# Redesigning an antibody Fv against a bacterial acylphosphatase

Our target is a bacterial acylphosphatase: MADREAHVIVSGRVQGVWFRASTKEAADRVGARGWVRNLPDGRVEALIQGSEEQVRAVIDFMKVGPPGARVEDIQVVWKEPDQVYDSFSITYA

Our starting Fv is: VH: QVQLQQPGAELVMPGASVKLSCKASGYTFTLYYMHWVKQRPGEGLEWIGEIRPNNGKTNDNQKFKGKATLTVDKSSSTAYMQLSSLTSEDSAVYYCARINLILPGGYGTDYWGQGTSVTVSS VL: DIQMTQSPSSLSASLGGKVTITCKASQDVRFLLAWYQHKPGKGPRLLIHYVIRLAPGIPSRFSGSGSGRDYSFSISNLEPVDIATYYCLQLSKTGTFGAGTKLELK

Predicted structure:
């Protein structure tokens, strides 16, 4: 299957609530690849690669987040992968 | 319409092996871990292990190492558990299950097979 | 392996009442915990996953809470259909069920 890629930004109460760690857990469980990080402005950003179903599962998790999070907005941009990731990592801006 | 189909019963001899099947349908088999759970009559539930169908990698309860071996056949969407060196302690109901712990919405539904009753008799 | 200590092992409560069951993990399980109902002759039924999320079709009188190592599950407004054994399950590494809590009505 051809890989899909999504660039995702969430805003709200999304930092300091285990959001990055929980996103990695969700991605690992479905076998999606890419990364997630905190932005200096308080948002969380991710790049998610995999089959469309894998990518959508991680996006759907990010719409809700872990207990304690409050996601107020989510932005998703689908695009062609230009770099292949072999795991899902927490990274830093 | 997610289904996990297990045979109802297996009668086996002590010292033998048995390979239990769990045929999945109605979803993308490679997307979700398959779990196996043991229940002896009058006892609680024991988690045996999980297998990631896309690569066959397992995560096993240490108590069941050497006893239970988990495999998958992606082409038939079937998970297997082989129980080896059977004793009376292995007589139990064995469930396969697709467990969703973390994903929200429709992803939050577990699916369980009806269980295979394994009886080890002399 | 992670140990799960589930308390109490059995409960007796009145119709319409409330009960609370706890599970304590030997280490942080990062919200990766679910609660199951098990009745004789049936497979386990998911009630709550990810600590607080009700499974589809589960009424709001069931609830969960907790973080880290300490998790709680409650049933309010008890009904006769709630007679069952209840288990927590953690899946942060390998999986571990709690030992179970048998609920009976007075």
């Amino acid at each position: 299957m051809a890989d899909r890629e999504a660039h995702v930004i969430v805003s709200g109460r999304v930092q300091g609530v285990w959001f990055r760690a929980s996103t990695k857990e969700a991605a690992d469980r479905v076998g999606a690849r890419g990364w997630v990080r905190n932005l200096p402005d308080g948002r969380v950003e991710a790049l998610i690669q995999g089959s469309e179903e894998q990518v959508r599962a991680v996006i759907d998790f990010m719409k809700v987040g872990p207990p304690g999070a409050r996601v107020e907005d989510i932005q998703v941009v689908w695009k062609e992968p230009d770099q292949v990731y072999d795991s899902f990592s927490i990274t830093y801006a | 319409q997610v289904q996990l189909q297990q045979p109802g019963a297996e009668l086996v001899m002590p010292g033998a092996s048995v390979k239990l099947s769990c045929k999945a349908s109605g979803y993308t088999f490679t997307l979700y871990y398959m779990h196996w759970v043991k229940q002896r009559p009058g006892e609680g539930l024991e988690w045996i292990g999980e297998i990631r169908p896309n690569n066959g990698k397992t995560n096993d309860n240490q108590k069941f190492k050497g006893k239970a071996t988990l495999t998958v056949d992606k082409s038939s969407s079937t998970a297997y558990m082989q129980l080896s060196s059977l004793t009376s302690e292995d007589s139990a109901v064995y469930y396969c299950a697709r467990i969703n712990l973390i994903l929200p919405g429709g992803y939050g539904t577990d699916y369980w097979g009806q269980g295979t009753s394994v009886t080890v008799s002399s | 392996d992670i140990q799960m200590t589930q308390s109490p092992s059995s409960l007796s409560a009145s119709l319409g009442g409330k009960v609370t069951i706890t599970c304590k993990a030997s280490q942080d399980v990062r919200f990766l915990l679910a609660w199951y109902q098990h009745k004789p002759g049936k497979g386990p039924r998911l009630l709550i996953h990810y600590v607080i999320r009700l499974a589809p079709g589960i009424p709001s009188r069931f609830s969960g809470s907790g973080s880290g190592r300490d998790y709680s599950f409650s049933i309010s407004n008890l009904e006769p259909v709630d007679i069952a054994t209840y288990y927590c399950l953690q899946l942060s590494k390998t999986g571990t069920f709690g030992a179970g809590t048998k609920l009976e009505l007075k």

The site spans helical residues, including Glu25, Arg29, Glu53 and Phe61, and a loop carrying Gly65, Pro66 and Pro67. Antibody residues are labeled VH or VL, and unlabeled residues belong to the target. Numbering is sequential along each chain. Every structure and outcome here is computed rather than measured.

## Trial 1

We begin with VH p.Leu101Asn + VL p.Arg30Tyr + VL p.Arg53Met. VH Leu101 has no stable contact, VL Arg30 forms a salt bridge with Glu25, and VL Arg53 hydrogen-bonds to the Gly65 backbone.

Modeling places this variant far below the starting design, which remains the current lead. No reliable pose emerges, so we cannot read new contacts. Removing both arginines' polar interactions is a plausible cause.

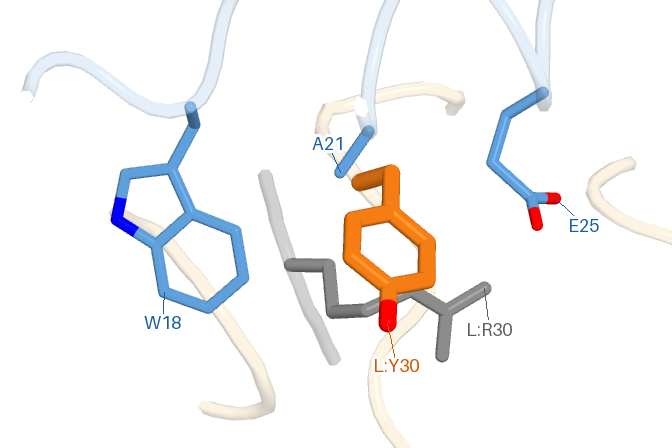
VL p.Arg30Tyr near Trp18, Ala21 and Glu25, with the old side chain gray, the new one orange and target residues blue. The close-ups each come from a single predicted structure, whose polar contacts are dashed; the text goes by what most predictions agree on, which may be fewer bonds.

## Trial 2

Next comes VH p.Thr28Lys + VL p.Arg53Tyr. VH Thr28 hydrogen-bonds to Glu53, and VL Arg53 to the Gly65 backbone.

Modeled together, they appear to impair binding severely. The tyrosine keeps the Gly65 bond and rests against Val64, but the lysine only grazes Glu53, and VH contacts with Val30 and Val64 disappear. A complementary charge, it seems, need not replace a well-placed hydrogen bond.

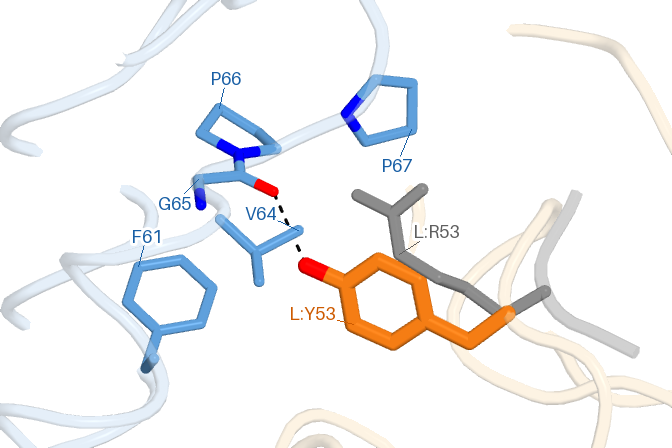
VL p.Arg53Tyr beside Val64, Gly65 and Pro66.

## Trial 3

Now consider VH p.Tyr33Arg + VH p.Arg52Thr + VL p.Leu91Glu. VH Tyr33 lies against Arg29, VH Arg52 hydrogen-bonds to the Asp28 backbone, and the VL Leu91 backbone bonds to Arg29.

The change is predicted to hurt binding. VL Glu91 adds a salt bridge to Arg29, but VH Arg33 puts positive charge beside that same residue, and VH Thr52 loses Asp28. Those costs probably outweigh the gain.

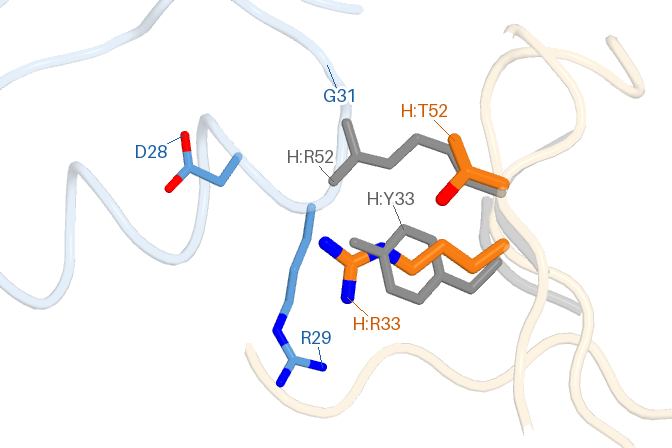
VH p.Tyr33Arg + VH p.Arg52Thr near Asp28 and Arg29.

## Trial 4

We turn to VH p.Pro104Glu + VL p.Tyr50Phe. VH Pro104 touches Asp60, Phe61 and Val64. VL Tyr50 hydrogen-bonds to Ser22 and sits against Phe61, Pro66 and Pro67.

For this mutant, predicted binding is enhanced, and it becomes the current lead. Curiously, the glutamate loses Phe61 and the phenylalanine loses the Ser22 bond. The benefit may lie elsewhere: VH Tyr32 now hydrogen-bonds to Glu53, VH Glu50 forms a salt bridge with Arg29, and VH Ile102 reaches Ser22.

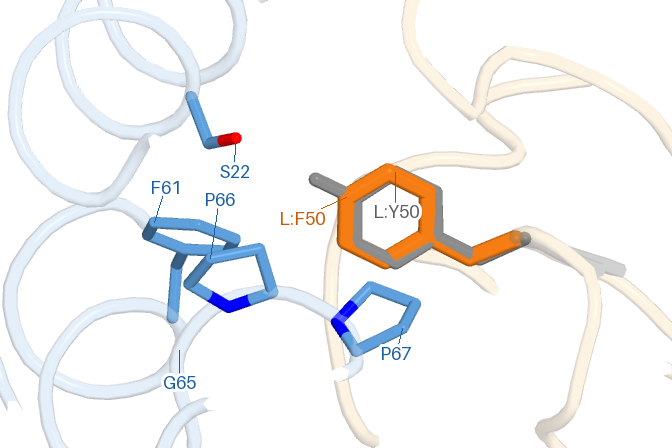
VL p.Tyr50Phe among Ser22, Phe61, Pro66 and Pro67.

## Trial 5

Take VH p.Glu50Gln + VL p.Arg53His. VH Glu50 pairs with Arg29, while VL Arg53 contacts Val64 and bonds to the Gly65 backbone.

In this variant, the modeled interaction is greatly weakened. The neutral glutamine lets go of Arg29, and the shorter histidine hardly reaches the loop. Either loss could be responsible.

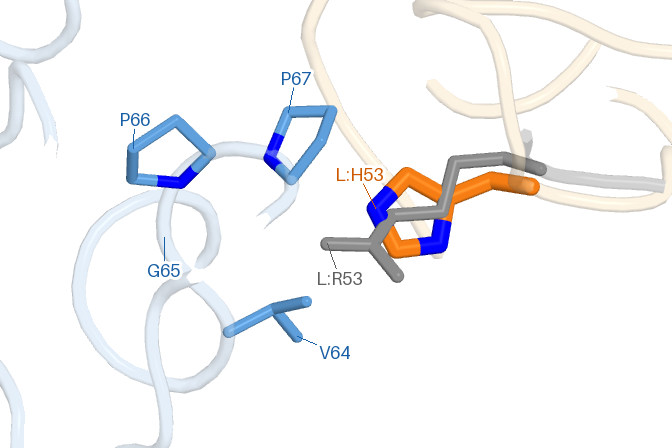
VL p.Arg53His beside Val64 and Gly65.

## Trial 6

Here we have VH p.Tyr33Thr + VH p.Tyr107Val. VH Tyr33 rests on Arg29, and VH Tyr107 covers Arg56, Ala57 and Asp60.

The prediction puts this pair far below the current lead. The threonine holds no contact, the valine just brushes Ala57, and the VH Glu50 salt bridge goes. Leaving Arg29 so poorly engaged may be the main cost.

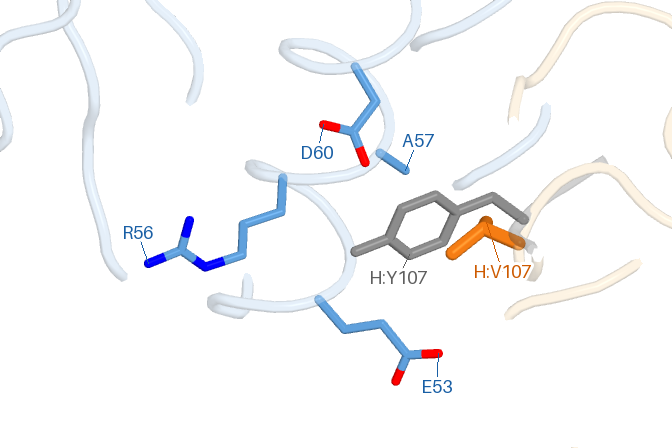
VH p.Tyr107Val near Arg56, Ala57 and Asp60.

## Trial 7

This trial combines VH p.Tyr33Arg + VL p.Arg30Thr, replacing the ring against Arg29 and the partner of Glu25.

The modeled combination appears to impair binding. VH Arg33 again sets like charges together, and VL Thr30 touches Trp18 without a salt bridge. The links from VH Glu50 to Arg29 and VH Arg52 to Asp28 also vanish, suggesting a poorer electrostatic match.

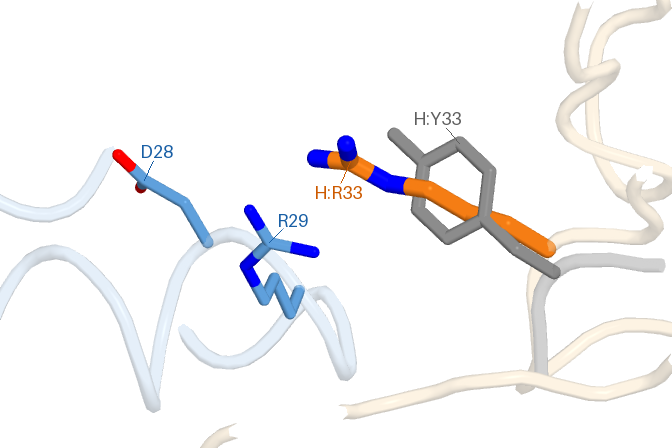
VH p.Tyr33Arg beside Asp28 and Arg29.

## Trial 8

Next is VH p.His35Asp + VH p.Leu103Trp. VH His35 skims Arg29, and VH Leu103, in CDR-H3, sits against Ala26.

The change is expected to hurt binding badly, and it yields no dependable pose. Tryptophan may be too bulky between the helices, or aspartate may be hard to accommodate at a usually sheltered position. We cannot tell which.

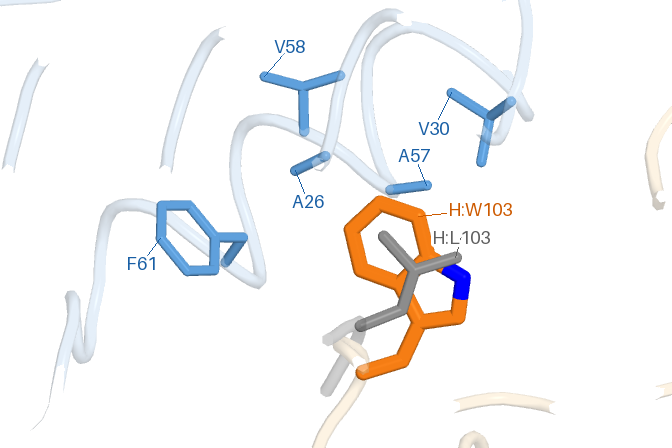
VH p.Leu103Trp near Ala26, Val30, Ala57 and Phe61.

## Trial 9

Now we try VH p.Leu31Ile + VH p.Tyr107Ser. VH Leu31 touches Glu53 and Gln54, and VH Tyr107 covers Arg56, Ala57 and Asp60.

This mutant shows enhanced predicted binding and becomes the current lead. The isoleucine adds Val30, while the serine makes no lasting contact. VH Leu103 also gains Val30, and VH Glu104 trades Asp60 for Phe61. Better hydrophobic packing is a likely explanation, and the VH Tyr107 ring looks dispensable.

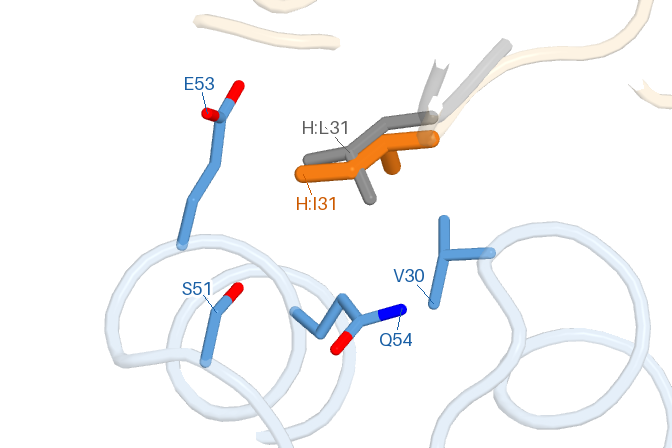
VH p.Leu31Ile against Val30, Glu53 and Gln54.

## Trial 10

Consider VH p.Ile31Trp + VH p.Arg52Asn + VH p.Leu103Gly. VH Ile31 contacts Val30, Glu53 and Gln54, VH Arg52 bonds to the Asp28 backbone, and VH Leu103 touches Ala26 and Val30.

In this variant, the predicted interaction is drastically weakened, with no trustworthy pose. Enlarging one side chain beside Val30 while removing another could spoil the fit, and asparagine may fall short of Asp28.

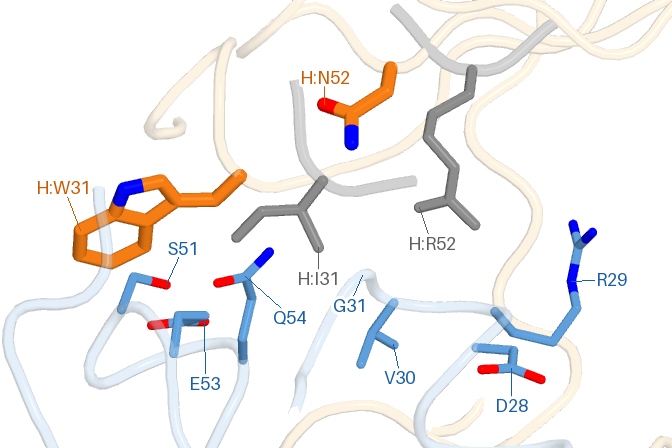
VH p.Ile31Trp + VH p.Arg52Asn near Asp28, Val30, Glu53 and Gln54.

## Trial 11

We move to VH p.Gly105Ala + VL p.Arg30Gly + VL p.Leu91Gln. VH Gly105 and VL Leu91 lightly touch Asp60 and Arg29, respectively. VL Arg30 contacts Trp18 and pairs with Glu25.

Modeling ranks this set far below the current lead. The alanine and glutamine make only glancing contacts, and the glycine makes none that persist. VL Phe31 shifts from Pro67 toward Ala21, Ser22 and Glu25. The missing salt bridge may have let the interface slip.

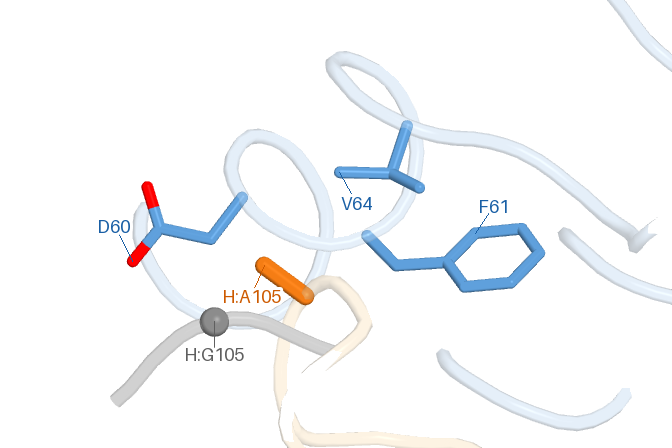
VH p.Gly105Ala near Asp60, Phe61 and Val64, with the old binder laid onto the new pose.

## Trial 12

Here the mutations are VH p.Leu103Phe + VL p.Arg53Thr. VH Leu103 lies against Ala26 and Val30, and VL Arg53 engages Val64 and Gly65.

In the model, they appear to impair binding. The phenylalanine adds Arg29 and Ala57, but VH Tyr33 and VH Glu50 both lose Arg29, and the threonine releases the loop. The larger ring may gain its contacts at its neighbors' expense.

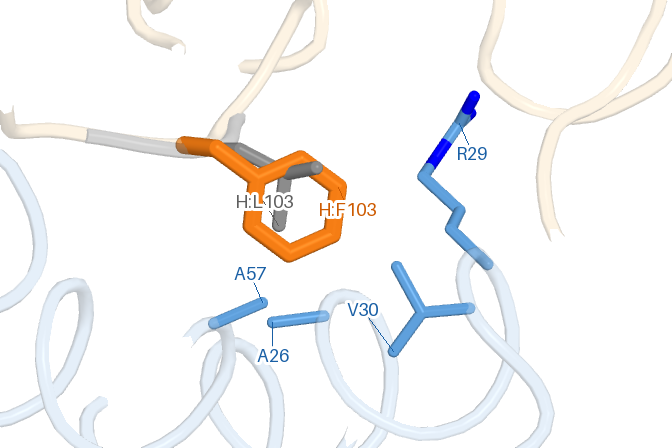
VH p.Leu103Phe among Ala26, Arg29, Val30 and Ala57.

## Trial 13

Next we have VH p.Ile31Val + VH p.Tyr32Arg + VL p.Phe50Trp. Both VH residues touch Val30 and Glu53, with VH Tyr32 hydrogen-bonding to the latter. VL Phe50 meets Phe61, Pro66 and Pro67.

The change is predicted to hurt binding severely. The valine keeps only Gln54, and the arginine merely grazes Arg29 and Val30. The tryptophan adds Ser22, which VH Ile102 loses, and the VH Glu50 salt bridge breaks. A loosened CDR-H1 probably contributes.

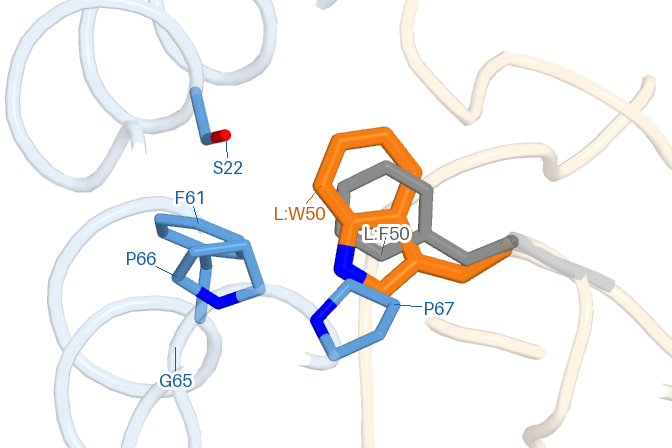
VL p.Phe50Trp among Ser22, Phe61, Pro66 and Pro67.

## Trial 14

Now take VH p.Tyr33Phe + VL p.Phe50Trp, changing the ring on Arg29 and the ring against Phe61, Pro66 and Pro67.

For this mutant, predicted binding is diminished. Both rings keep their partners, but the tryptophan again gains Ser22 as VH Ile102 loses it, and VL Arg30 leaves Trp18. Crowding is possible, although the missing tyrosine hydroxyl could also matter.

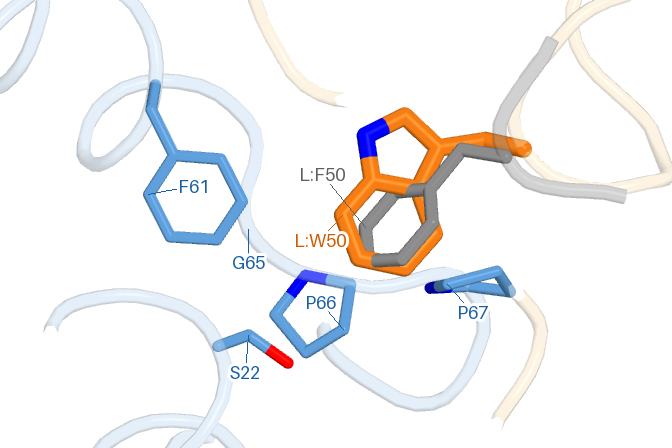
VL p.Phe50Trp beside Ser22, Phe61 and Pro67.

## Trial 15

Consider VH p.Glu104Pro + VH p.Gly106Glu + VL p.Phe50Tyr. VH Glu104 touches Phe61 and Val64, VH Gly106 has no stable contact, and VL Phe50 meets Phe61, Pro66 and Pro67.

In this variant, the modeled interaction is strengthened, making it the current lead. The proline regains Asp60, and the tyrosine restores the Ser22 hydrogen bond. VH Leu103 gains Ala57, VL Phe31 gains Pro66, and the VL Leu91 backbone bonds to Arg29, while VH Tyr32 loses Glu53 and VH Glu50 loses Arg29.

Both mutations from trial 4 are thus reversed, so their value may depend on context. VH Glu106 holds no target contact, leaving its role unexplained.

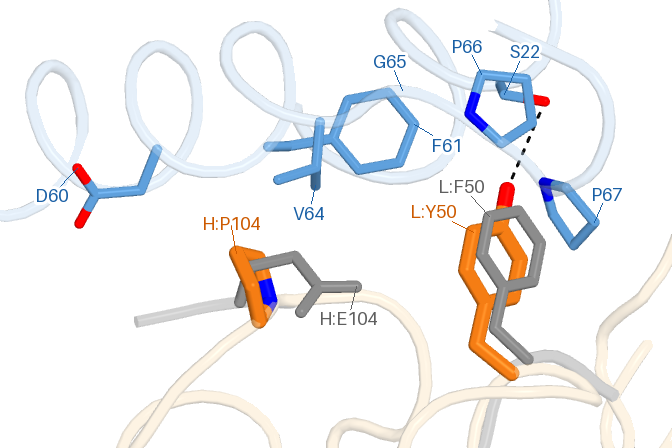
VL p.Phe50Tyr + VH p.Glu104Pro near Ser22, Asp60, Phe61, Val64 and Pro67.

## What this target wants

The best design overall comes from trial 15: VH: QVQLQQPGAELVMPGASVKLSCKASGYTFTIYYMHWVKQRPGEGLEWIGEIRPNNGKTNDNQKFKGKATLTVDKSSSTAYMQLSSLTSEDSAVYYCARINLILPGESGTDYWGQGTSVTVSS VL: DIQMTQSPSSLSASLGGKVTITCKASQDVRFLLAWYQHKPGKGPRLLIHYVIRLAPGIPSRFSGSGSGRDYSFSISNLEPVDIATYYCLQLSKTGTFGAGTKLELK

It carries VH p.Leu31Ile + VH p.Gly106Glu + VH p.Tyr107Ser. It is predicted to bind far better than the start, with a confidently modeled interface.

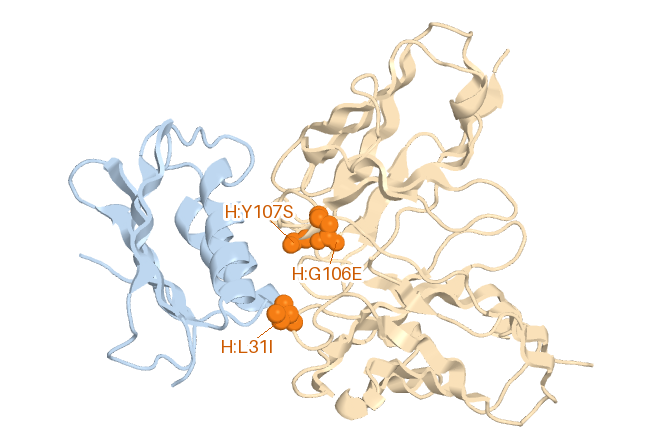
The final complex, target pale blue and binder pale orange, with side chains that differ from the start as orange spheres.

No mutation is tested alone, so our lessons are inferences. The predictions favor moderately sized hydrophobic residues on the helices: VH Ile31 at Val30, VH Ile102 at Ala26 and Phe61, VH Leu103 at Ala57, and VH Pro104 at Phe61 and Val64. The target's proline pair suits VL Phe31, VL Ile52 and VL Tyr50, whose hydroxyl also reaches Ser22. VH 107 can be small.

Around that packing, the predictions favor well-placed polar partners: VL Arg30 for Glu25, VL Arg53 for the Gly65 backbone, VH Thr28 for Glu53, and the VL Leu91 backbone for Arg29. They also favor keeping VH Tyr33 and VH Arg52, though neither is among the final design's main contacts.

They advise against positive charge beside Arg29, replacing VL Arg30 or VL Arg53, tryptophan at VH 31, VH 103 or VL 50, and shrinking the side chains at VH 31 or VH 103.